Client: A tyrosine sits in the middle of the site I want to bind, on an SCP2 domain-containing protein from Eubacteriales. My starting design is a 69-residue minibinder.

Target: MTYRECLDYFNELSLHKNIDGLQDDTYFQFDVIGRDSGHFYIHLKDDTFEVSLGEYKQRNVQFIVTVSCLEKVINGVMDPIYAYATGKLNITGDVSLGRNFLSRIIKD

Starting design: SEEEEEEELDEELIAEELRAYWPAIEEVFKRQEGAGGNDPAQQEEFRAALRRIVEEFEREARRRRRKKQ

A model of the two together, with the target as the first chain:
């Protein structure tokens, strides 16, 4: 999966996915690092979300991760807490909220 | 043995086998919620607690693989 394919995944998911049970009006920053890199953030509001390019400094959660690791998390192959504890995925801010958001966006 | 500690764990198997440690992981998260902190020391302790659980998991997973030889 490339960075662009990752963006496409989240944009497509945003068209039909509802995410309930999380703190409303929250921002999740994704800082994708490595050879295939970029920045985007997700605004979760009213159980839906929107994807935006760039950085939102007022985010509740920041994920720092390679696209390879992010792909594994999205596919349900890599447990996000295992990735966090082993340094493959860095999470700043509200780690519990970050974990719960990632669990909701796993491919069916 | 130490040579077998170098064996990489299958990532898909890690996700499945780590489920046995979810109750311990959940307890660490519940304790962190009670602390309510942006305190850097609390965050580091939180990550360290998770790291200890994961290290125990890794040791058991590698030990299990050695017995299959």
């Amino acid at each position: 999966m490339t960075y662009r394919e990752c963006l496409d995944y989240f944009n497509e998911l945003s068209l039909h996915k509802n995410i309930d049970g999380l703190q409303d009006d929250t921002y999740f920053q994704f800082d994708v690092i490595g050879r295939d890199s970029g920045h985007f953030y997700i605004h979760l509001k009213d159980d839906t979300f929107e994807v935006s390019l760039g950085e939102y400094k007022q985010r509740n959660v920041q994920f720092i991760v390679t696209v390879s690791c992010l792909e594994k998390v999205i596919n349900g192959v890599m447990d996000p807490i295992y990735a966090y504890a082993t340094g493959k995925l860095n999470i700043t801010g509200d780690v519990s909220l970050g974990r719960n958001f990632l669990s909701r966006i796993i491919k069916d | 043995s130490e040579e077998e500690e170098e064996e990489e764990l299958d990532e898909e198997l890690i996700a499945e086998e780590l489920r046995a440690y979810w109750p311990a992981i959940e307890e660490v998260f519940k304790r962190q919620e009670g602390a309510g902190g942006n305190d850097p020391a609390q965050q580091e302790e939180f990550r360290a607690a998770l790291r200890r659980i994961v290290e125990e998991f890794e040791r058991e997973a590698r030990r299990r693989r050695r017995k299959k030889q």

How do the two fit together?

Consultant: Every structure and binding effect here is computed, not measured. Your tyrosine is target Tyr82, in a helix with Ile81, Tyr84 and Ala85. Nearby are Lys72, a loop from Gly76 to Asp79, and a helix carrying Val95, Ser96 and Arg99. The binder lays its second and third helices across this surface. Residues numbered 72 or higher belong to the target, and all the others we discuss belong to the binder.

Client: What happens in the first round, with Ile25Trp + Val54Leu?

Consultant: The pair is predicted to be harmful, so the starting design stays. Ile25, in the second helix, rests against target Ile81, while Val54, in the third, meets Tyr82 and Ala85. The variant has no reliable placement on the target. Both replacements are larger, so crowding is plausible, but neither can be blamed individually.

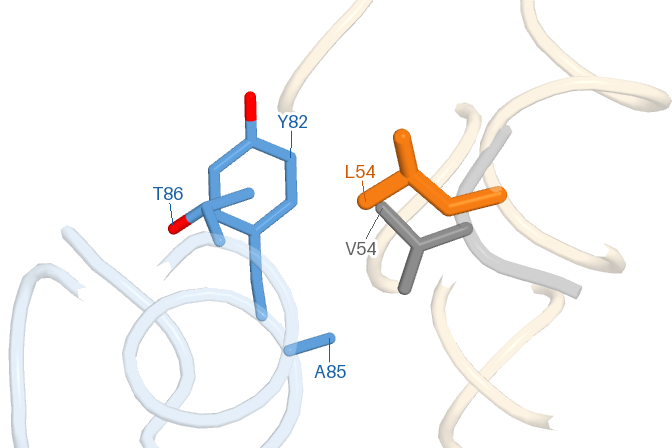
Val54Leu is shown near target Tyr82, Ala85 and Thr86, with the old side chain gray, the new one orange and the target's residues blue. Here and below, any dashes link polar atoms that lie close in one sampled model; only those that persist from model to model count as bonds in the text.

Client: What about Ala15Leu + Arg47Lys?

Consultant: This is predicted to be helpful, and it becomes the best design so far. Ala15, in the second helix, only grazes the target's loop, whereas leucine reaches far enough to settle against Val77 and Asp79. In the third helix, Lys47 still lies against Tyr84 but lacks arginine's hydrogen bond to that residue's backbone. Binder Arg51 also loses its hydrogen bond to the Ala85 backbone. Better coverage of the loop may outweigh those losses, though the two mutations cannot be separated here.

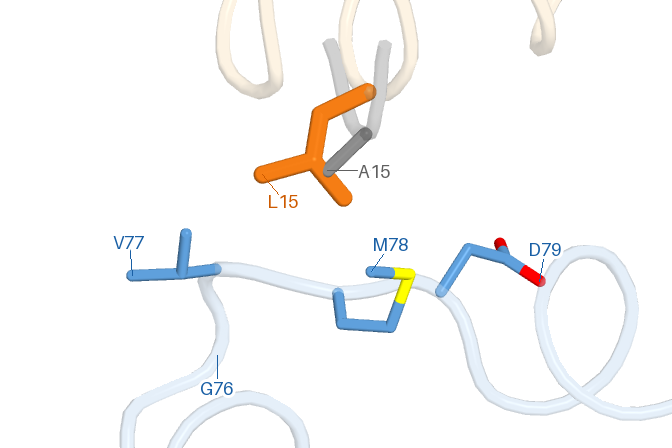
Ala15Leu appears beside target Gly76, Val77, Met78 and Asp79.

Client: Building on that, how does Leu18Val do?

Consultant: It is predicted to be very harmful and is not kept. Leu18, in the second helix, spans target Asp79 and Tyr82, and with valine there the binder's position becomes uncertain. Valine is shorter and branches closer to the backbone, so it may fit poorly among the side chains currently around it.

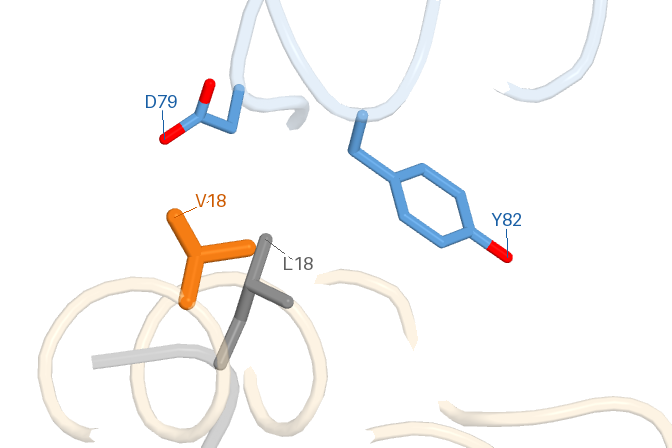
Leu18Val is drawn with target Asp79 and Tyr82.

Client: And Leu18Val + Phe46Leu?

Consultant: That combination is also predicted to be very harmful, leaving the best design so far unchanged. Val18 touches Asp79 but no longer reaches Tyr82. Leu46, in the third helix, keeps phenylalanine's contacts with Tyr84 and Val95. Elsewhere, binder Trp22 comes against Arg99, Arg51 regains its bond to Ala85, and Glu11 stops packing against Lys72. Shrinking both hydrophobic side chains may loosen the fit, but these mixed changes do not explain so large a drop.

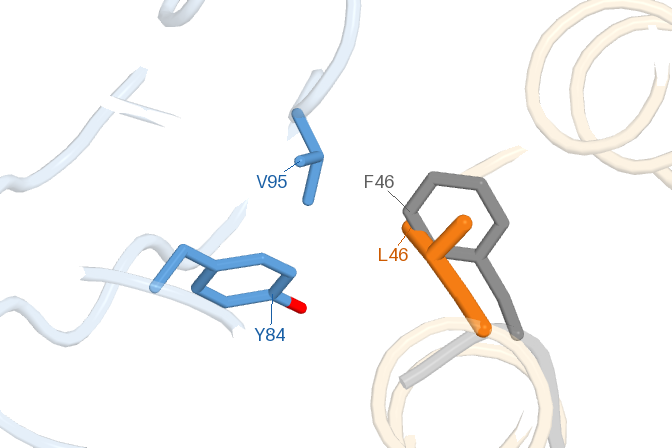
Phe46Leu is shown next to target Tyr84 and Val95.

Client: What comes of Leu18Val + Phe57Ile?

Consultant: Together they are predicted to be helpful, and both are carried forward. Val18 again touches only Asp79, and position 57, in the third helix, gives up its steady contact with Tyr82. Arg51 recovers its bond to the Ala85 backbone, while Glu11 loses its packing against Lys72 but keeps the salt bridge.

Compared with Leu18Val alone, the only difference is Phe57Ile, so that mutation turns the result around when valine is present. The contacts do not show why. Both original side chains border Tyr82, so perhaps the best shape for one depends on the other.

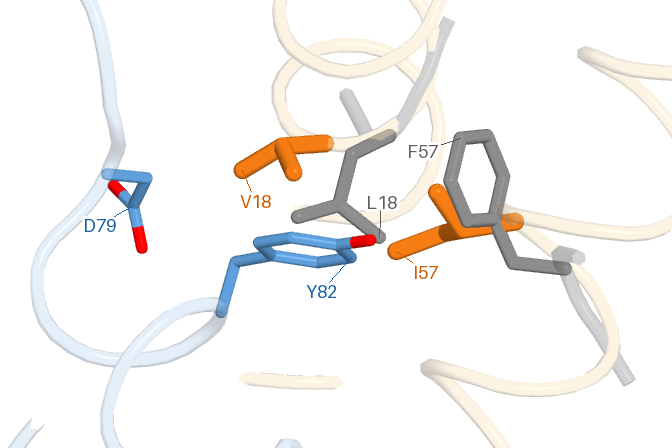
Leu18Val and Phe57Ile are shown with target Asp79 and Tyr82.

Client: How does Glu11Arg + Glu26Ala compare with that design?

Consultant: It is predicted to be strongly harmful, so both glutamates stay. They sit in the second helix and form salt bridges, Glu11 with target Lys72 and Glu26 with Arg99. Arg11 still touches Val77 but cannot pair with a positive lysine, and Ala26 makes no lasting contact. The bond from Arg51 to Ala85 also goes. Losing the charge pairing is the likely cause, although the share of each bridge is unknown.

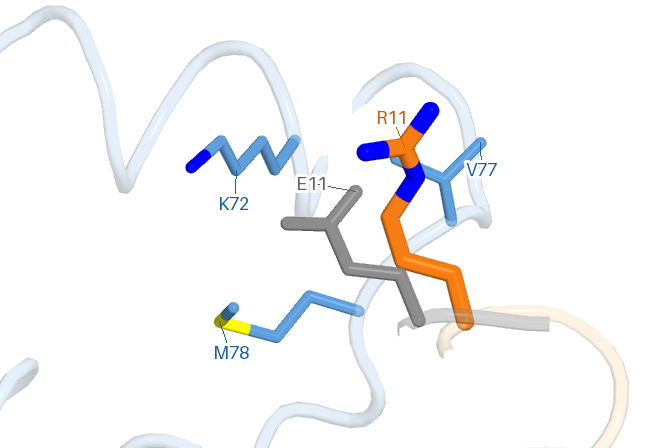
Glu11Arg is drawn near target Lys72, Val77 and Met78.

Client: What does Ile14Thr + Phe29His do?

Consultant: This round is predicted to be very harmful, and neither mutation is retained. Both positions are in the second helix, where Ile14 lies against Tyr82 and Phe29 nestles among Ile81, Val95, Ser96 and Arg99. No dependable bound arrangement emerges for the variant. Threonine and histidine are smaller and more polar, so they probably cover those surfaces less well.

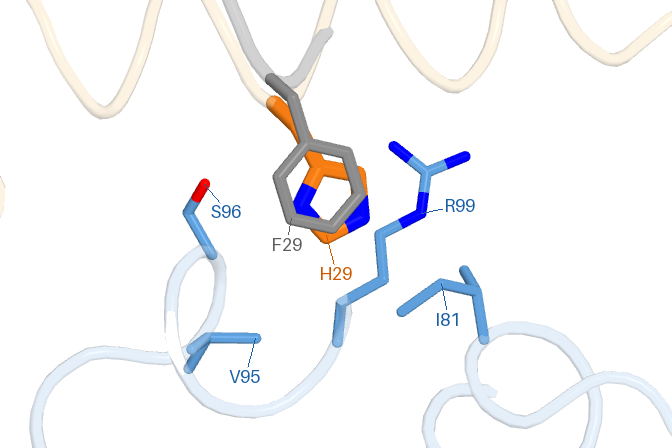
Phe29His is shown with target Ile81, Val95, Ser96 and Arg99, with the variant laid onto the earlier design's pose.

Client: And if the mutations are Val18Lys + Phe29Tyr?

Consultant: They are predicted to be severely harmful and are set aside. Val18 normally touches Asp79, and Phe29 occupies the patch around Ile81 and Val95, but the variant's placement is too uncertain to assign new contacts. Lysine beside an aspartate may look attractive, yet confining a charge at an interface costs it contact with water. Tyrosine's hydroxyl could face a similar penalty.

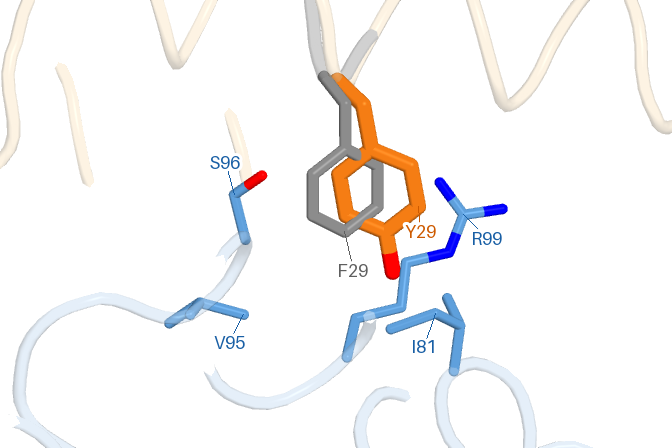
Phe29Tyr appears near target Ile81, Val95, Ser96 and Arg99, with the variant superimposed on the earlier design's pose.

Client: What is the outcome for Val54Ala?

Consultant: Alanine is predicted to be helpful, giving a new best design so far. Valine touches both Tyr82 and Ala85, while alanine keeps only Tyr82. Binder Ile57 now settles against Tyr82 too, and Arg51 loses its bond to Ala85. A reasonable inference is that the smaller side chain lets the third helix sit more comfortably around the tyrosine. That fits the setback with the larger leucine here, although that round also changes position 25.

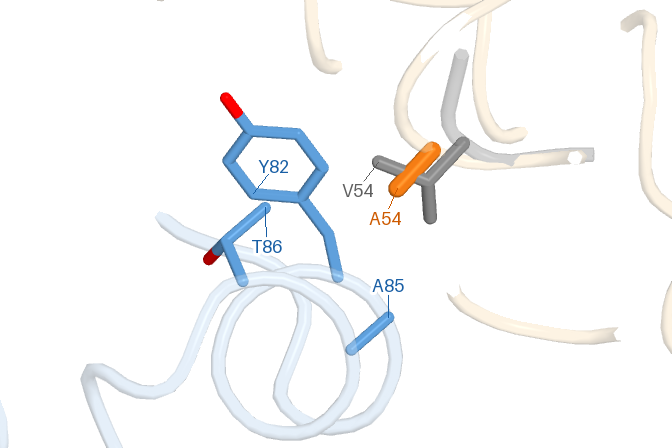
Val54Ala is shown beside target Tyr82, Ala85 and Thr86.

Client: With Ala54 in place, what about Phe29Asn?

Consultant: It is predicted to be very harmful, so phenylalanine stays. Asparagine keeps contact with Arg99 but loses Ile81, Val95 and Ser96, and the salt bridge from Glu26 to Arg99 disappears. Binder Trp22 and Ile25 gain contact with Ile81, apparently without making up the difference. This single mutation suggests that a small polar amide cannot replace the ring's broad nonpolar surface.

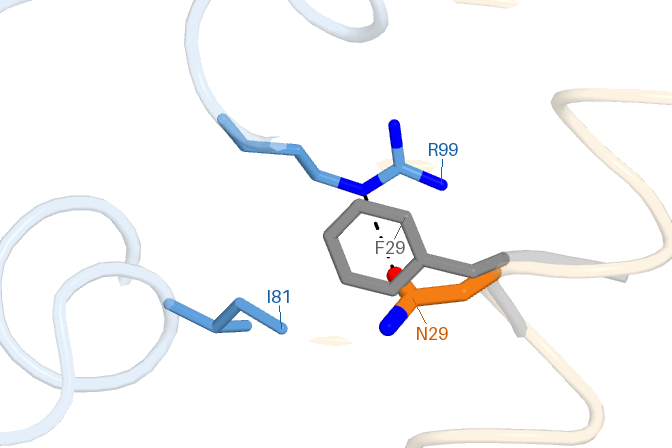
Phe29Asn is drawn with target Ile81 and Arg99, with the old binder laid onto the new pose.

Client: How does Leu15Phe + Glu58Tyr fare?

Consultant: The pair is predicted to be highly harmful and is dropped. By now Leu15 fits along Val77, Met78 and Asp79, while Glu58, in the third helix, both touches Tyr82 and hydrogen-bonds to it. With the aromatic replacements, the binder finds no convincing position. A rigid ring might crowd the loop, or tyrosine might be a poor substitute for the carboxylate as a hydrogen-bond acceptor.

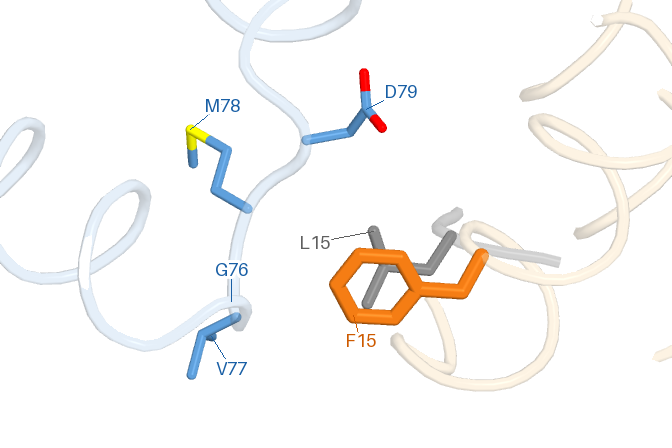
Leu15Phe is shown alongside target Gly76, Val77, Met78 and Asp79.

Client: What about Ile14Met + Phe29Gln?

Consultant: These are predicted to be very harmful as well, and the best design so far stands. Ile14's contact with Tyr82 and Phe29's with the Ile81 patch give way to a complex too uncertain to interpret. Methionine is hydrophobic but more flexible than isoleucine, and glutamine is a polar amide. The asparagine result makes position 29 a suspect without clearing position 14.

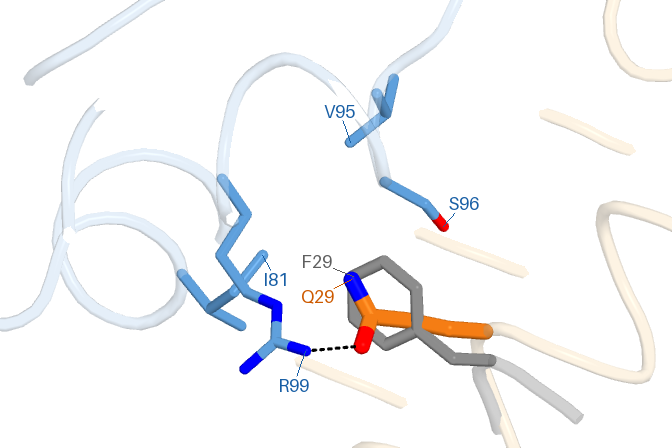
Phe29Gln appears with target Ile81, Val95, Ser96 and Arg99.

Client: And Glu58Asp?

Consultant: That is predicted to be harmless, with no real gain, so Glu58 remains. Aspartate preserves both the packing and the hydrogen bond with target Tyr82. The position seems to tolerate a shorter side chain when the carboxylate is retained.

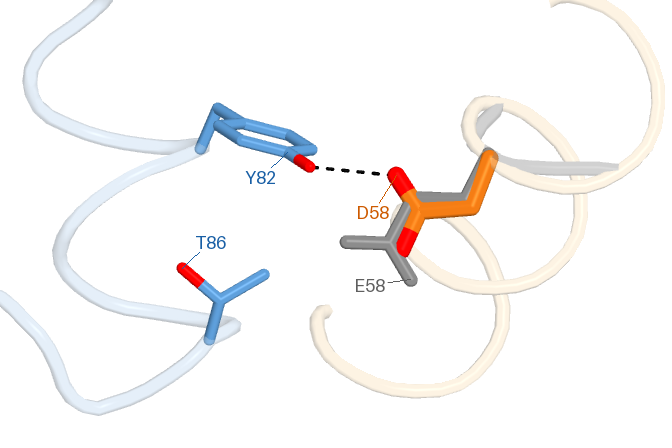
Glu58Asp is drawn next to target Tyr82 and Thr86.

Client: What does Phe29Tyr do by itself?

Consultant: Even alone it is predicted to be very harmful, and it is not adopted. Tyrosine still meets Ile81, Ser96 and Arg99, but loses Val95. Farther away, binder Leu15 loses Met78 and Ile57 loses Tyr82. The only chemical addition is a hydroxyl, which may be awkward enough in this patch to shift the binder. An aromatic ring as such does not appear to be sufficient.

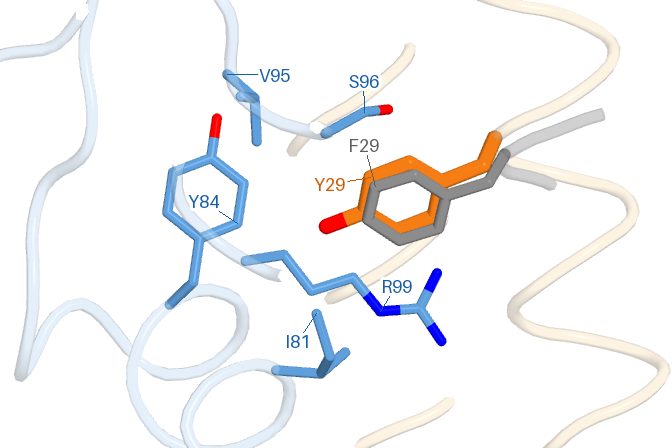
Phe29Tyr is shown among target Ile81, Tyr84, Val95, Ser96 and Arg99.

Client: How about Lys68Ala?

Consultant: The mutation is predicted to be harmless, and the best design so far is unchanged. Position 68 lies at the far end of the third helix, where neither lysine nor alanine engages the target steadily. That probably explains why removing the charge matters so little.

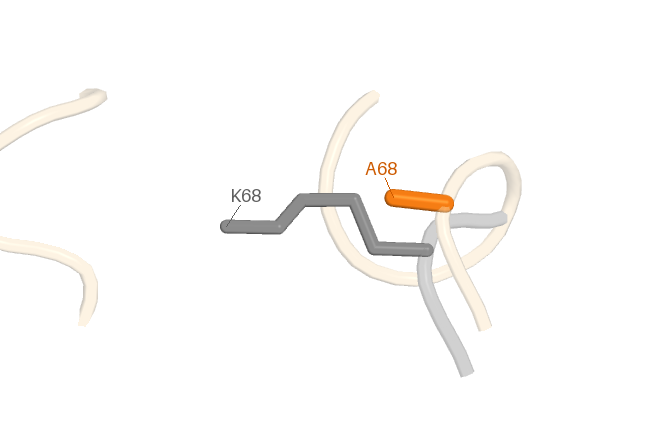
Lys68Ala is shown with no target residue close enough to be drawn.

Client: What happens with Gln32Phe + Glu56Asp?

Consultant: This pair is predicted to be harmless but no improvement, so it is not carried forward. Position 32 is in the second helix and position 56 in the third. Neither has a persistent contact with the target before or after, so the new ring and shorter acid seem to leave the interface alone.

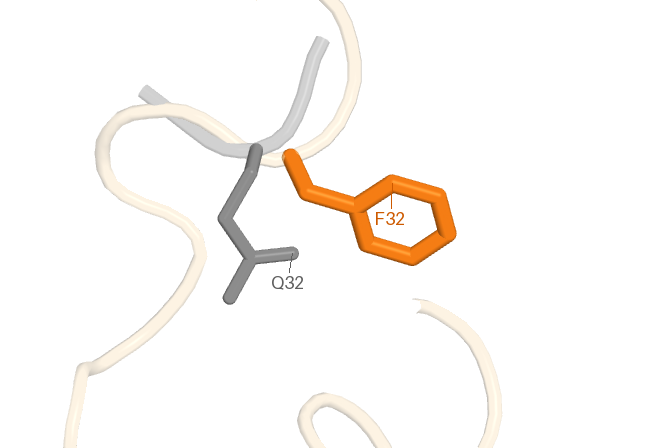
Gln32Phe is drawn without target residues, as none is near enough.

Client: And Gln32Phe on its own?

Consultant: Again it is predicted to be harmless, and Gln32 stays. Like the glutamine, the phenylalanine finds no steady partner on the target. Extra hydrophobic surface is unlikely to help unless it has something to lie against.

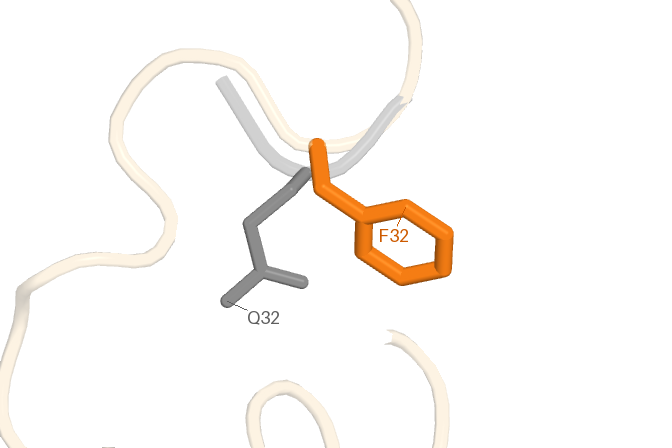
Gln32Phe appears with no target residue within drawing range.

Client: What is the effect of Glu45Lys + Lys68Ala?

Consultant: The round is predicted to be harmless, with nothing gained or kept. Both positions are in the third helix, and neither the old nor the new side chains hold on to the target. Reversing a charge seems tolerable here, presumably because Glu45 has no salt bridge to the target to lose.

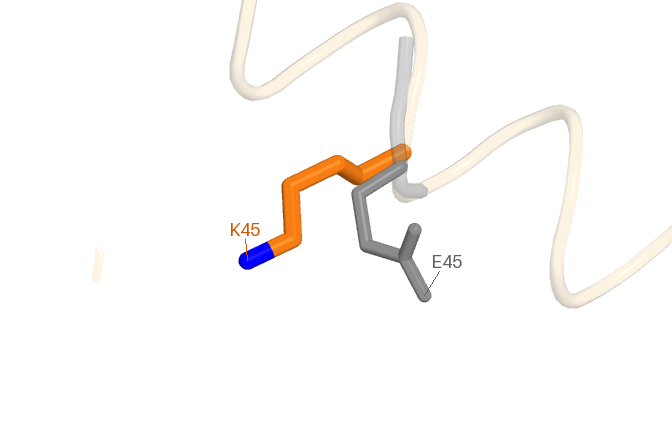
Glu45Lys is shown with no target residue nearby to draw.

Client: How does Leu9Asn + Phe29Asp turn out?

Consultant: It is predicted to be very harmful and is rejected. Leu9, in a binder loop, only brushes Tyr82, whereas Phe29 is seated against Ile81, Val95, Ser96 and Arg99. The variant cannot be placed with confidence. Aspartate could in principle pair with Arg99, but it would also bring a charge to nonpolar side chains. That reading agrees with the other replacements at position 29, though Leu9Asn may contribute.

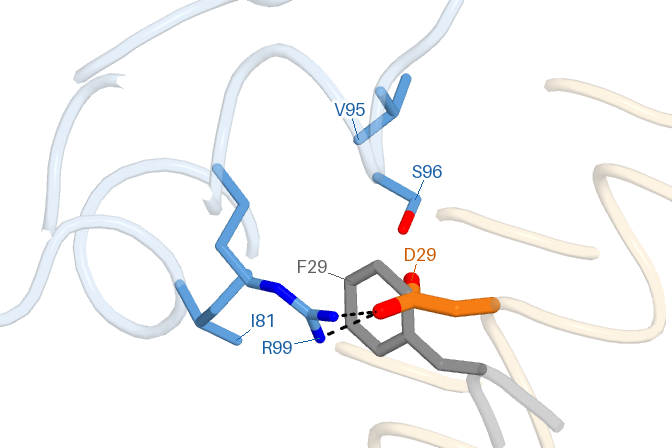
Phe29Asp is drawn with target Ile81, Val95, Ser96 and Arg99.

Client: Which design comes out best overall?

Consultant: The one carrying Ala15Leu + Leu18Val + Arg47Lys + Val54Ala + Phe57Ile. It is predicted to be a far better binder than the starting design, and its interface is modelled with confidence.

Final design: SEEEEEEELDEELILEEVRAYWPAIEEVFKRQEGAGGNDPAQQEEFKAALRRIAEEIEREARRRRRKKQ

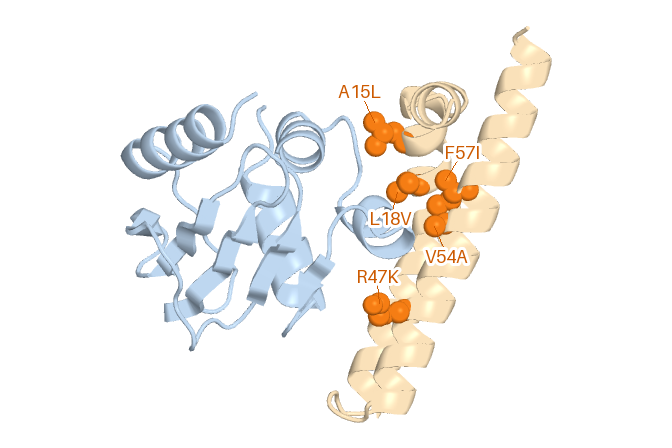
The whole final complex is shown with the target pale blue, the binder pale orange and the side chains that differ from the start as orange spheres.

Client: So what does this target want from a binder?

Consultant: The predictions favor phenylalanine at binder position 29, against target Ile81, Val95, Ser96 and Arg99. Every variant replacing it fares far worse, including the single changes to asparagine and tyrosine.

Around target Tyr82, they favor compact nonpolar side chains, namely Ile14, Ala54 and Ile57, with glutamate or aspartate at 58 for the hydrogen bond. Leu15 covers the target's loop, and Val18 meets Asp79, though valine there is favored only together with Ile57. Glu11 and Glu26 supply negative charges for Lys72 and Arg99. The modelled interface is completed by Trp22 against Arg99, Phe46 against Val95, Lys47 against Tyr84, and Leu50 against Ile81 and Tyr84, although no round isolates their contributions.

The predictions argue against polar groups at 29 and, on the evidence of paired mutations, against removing both salt bridges, enlarging 25 and 54, or putting aromatic rings at 15 and 58. The changes at 32, 45, 56 and 68, away from the interface, are expected to do little for binding.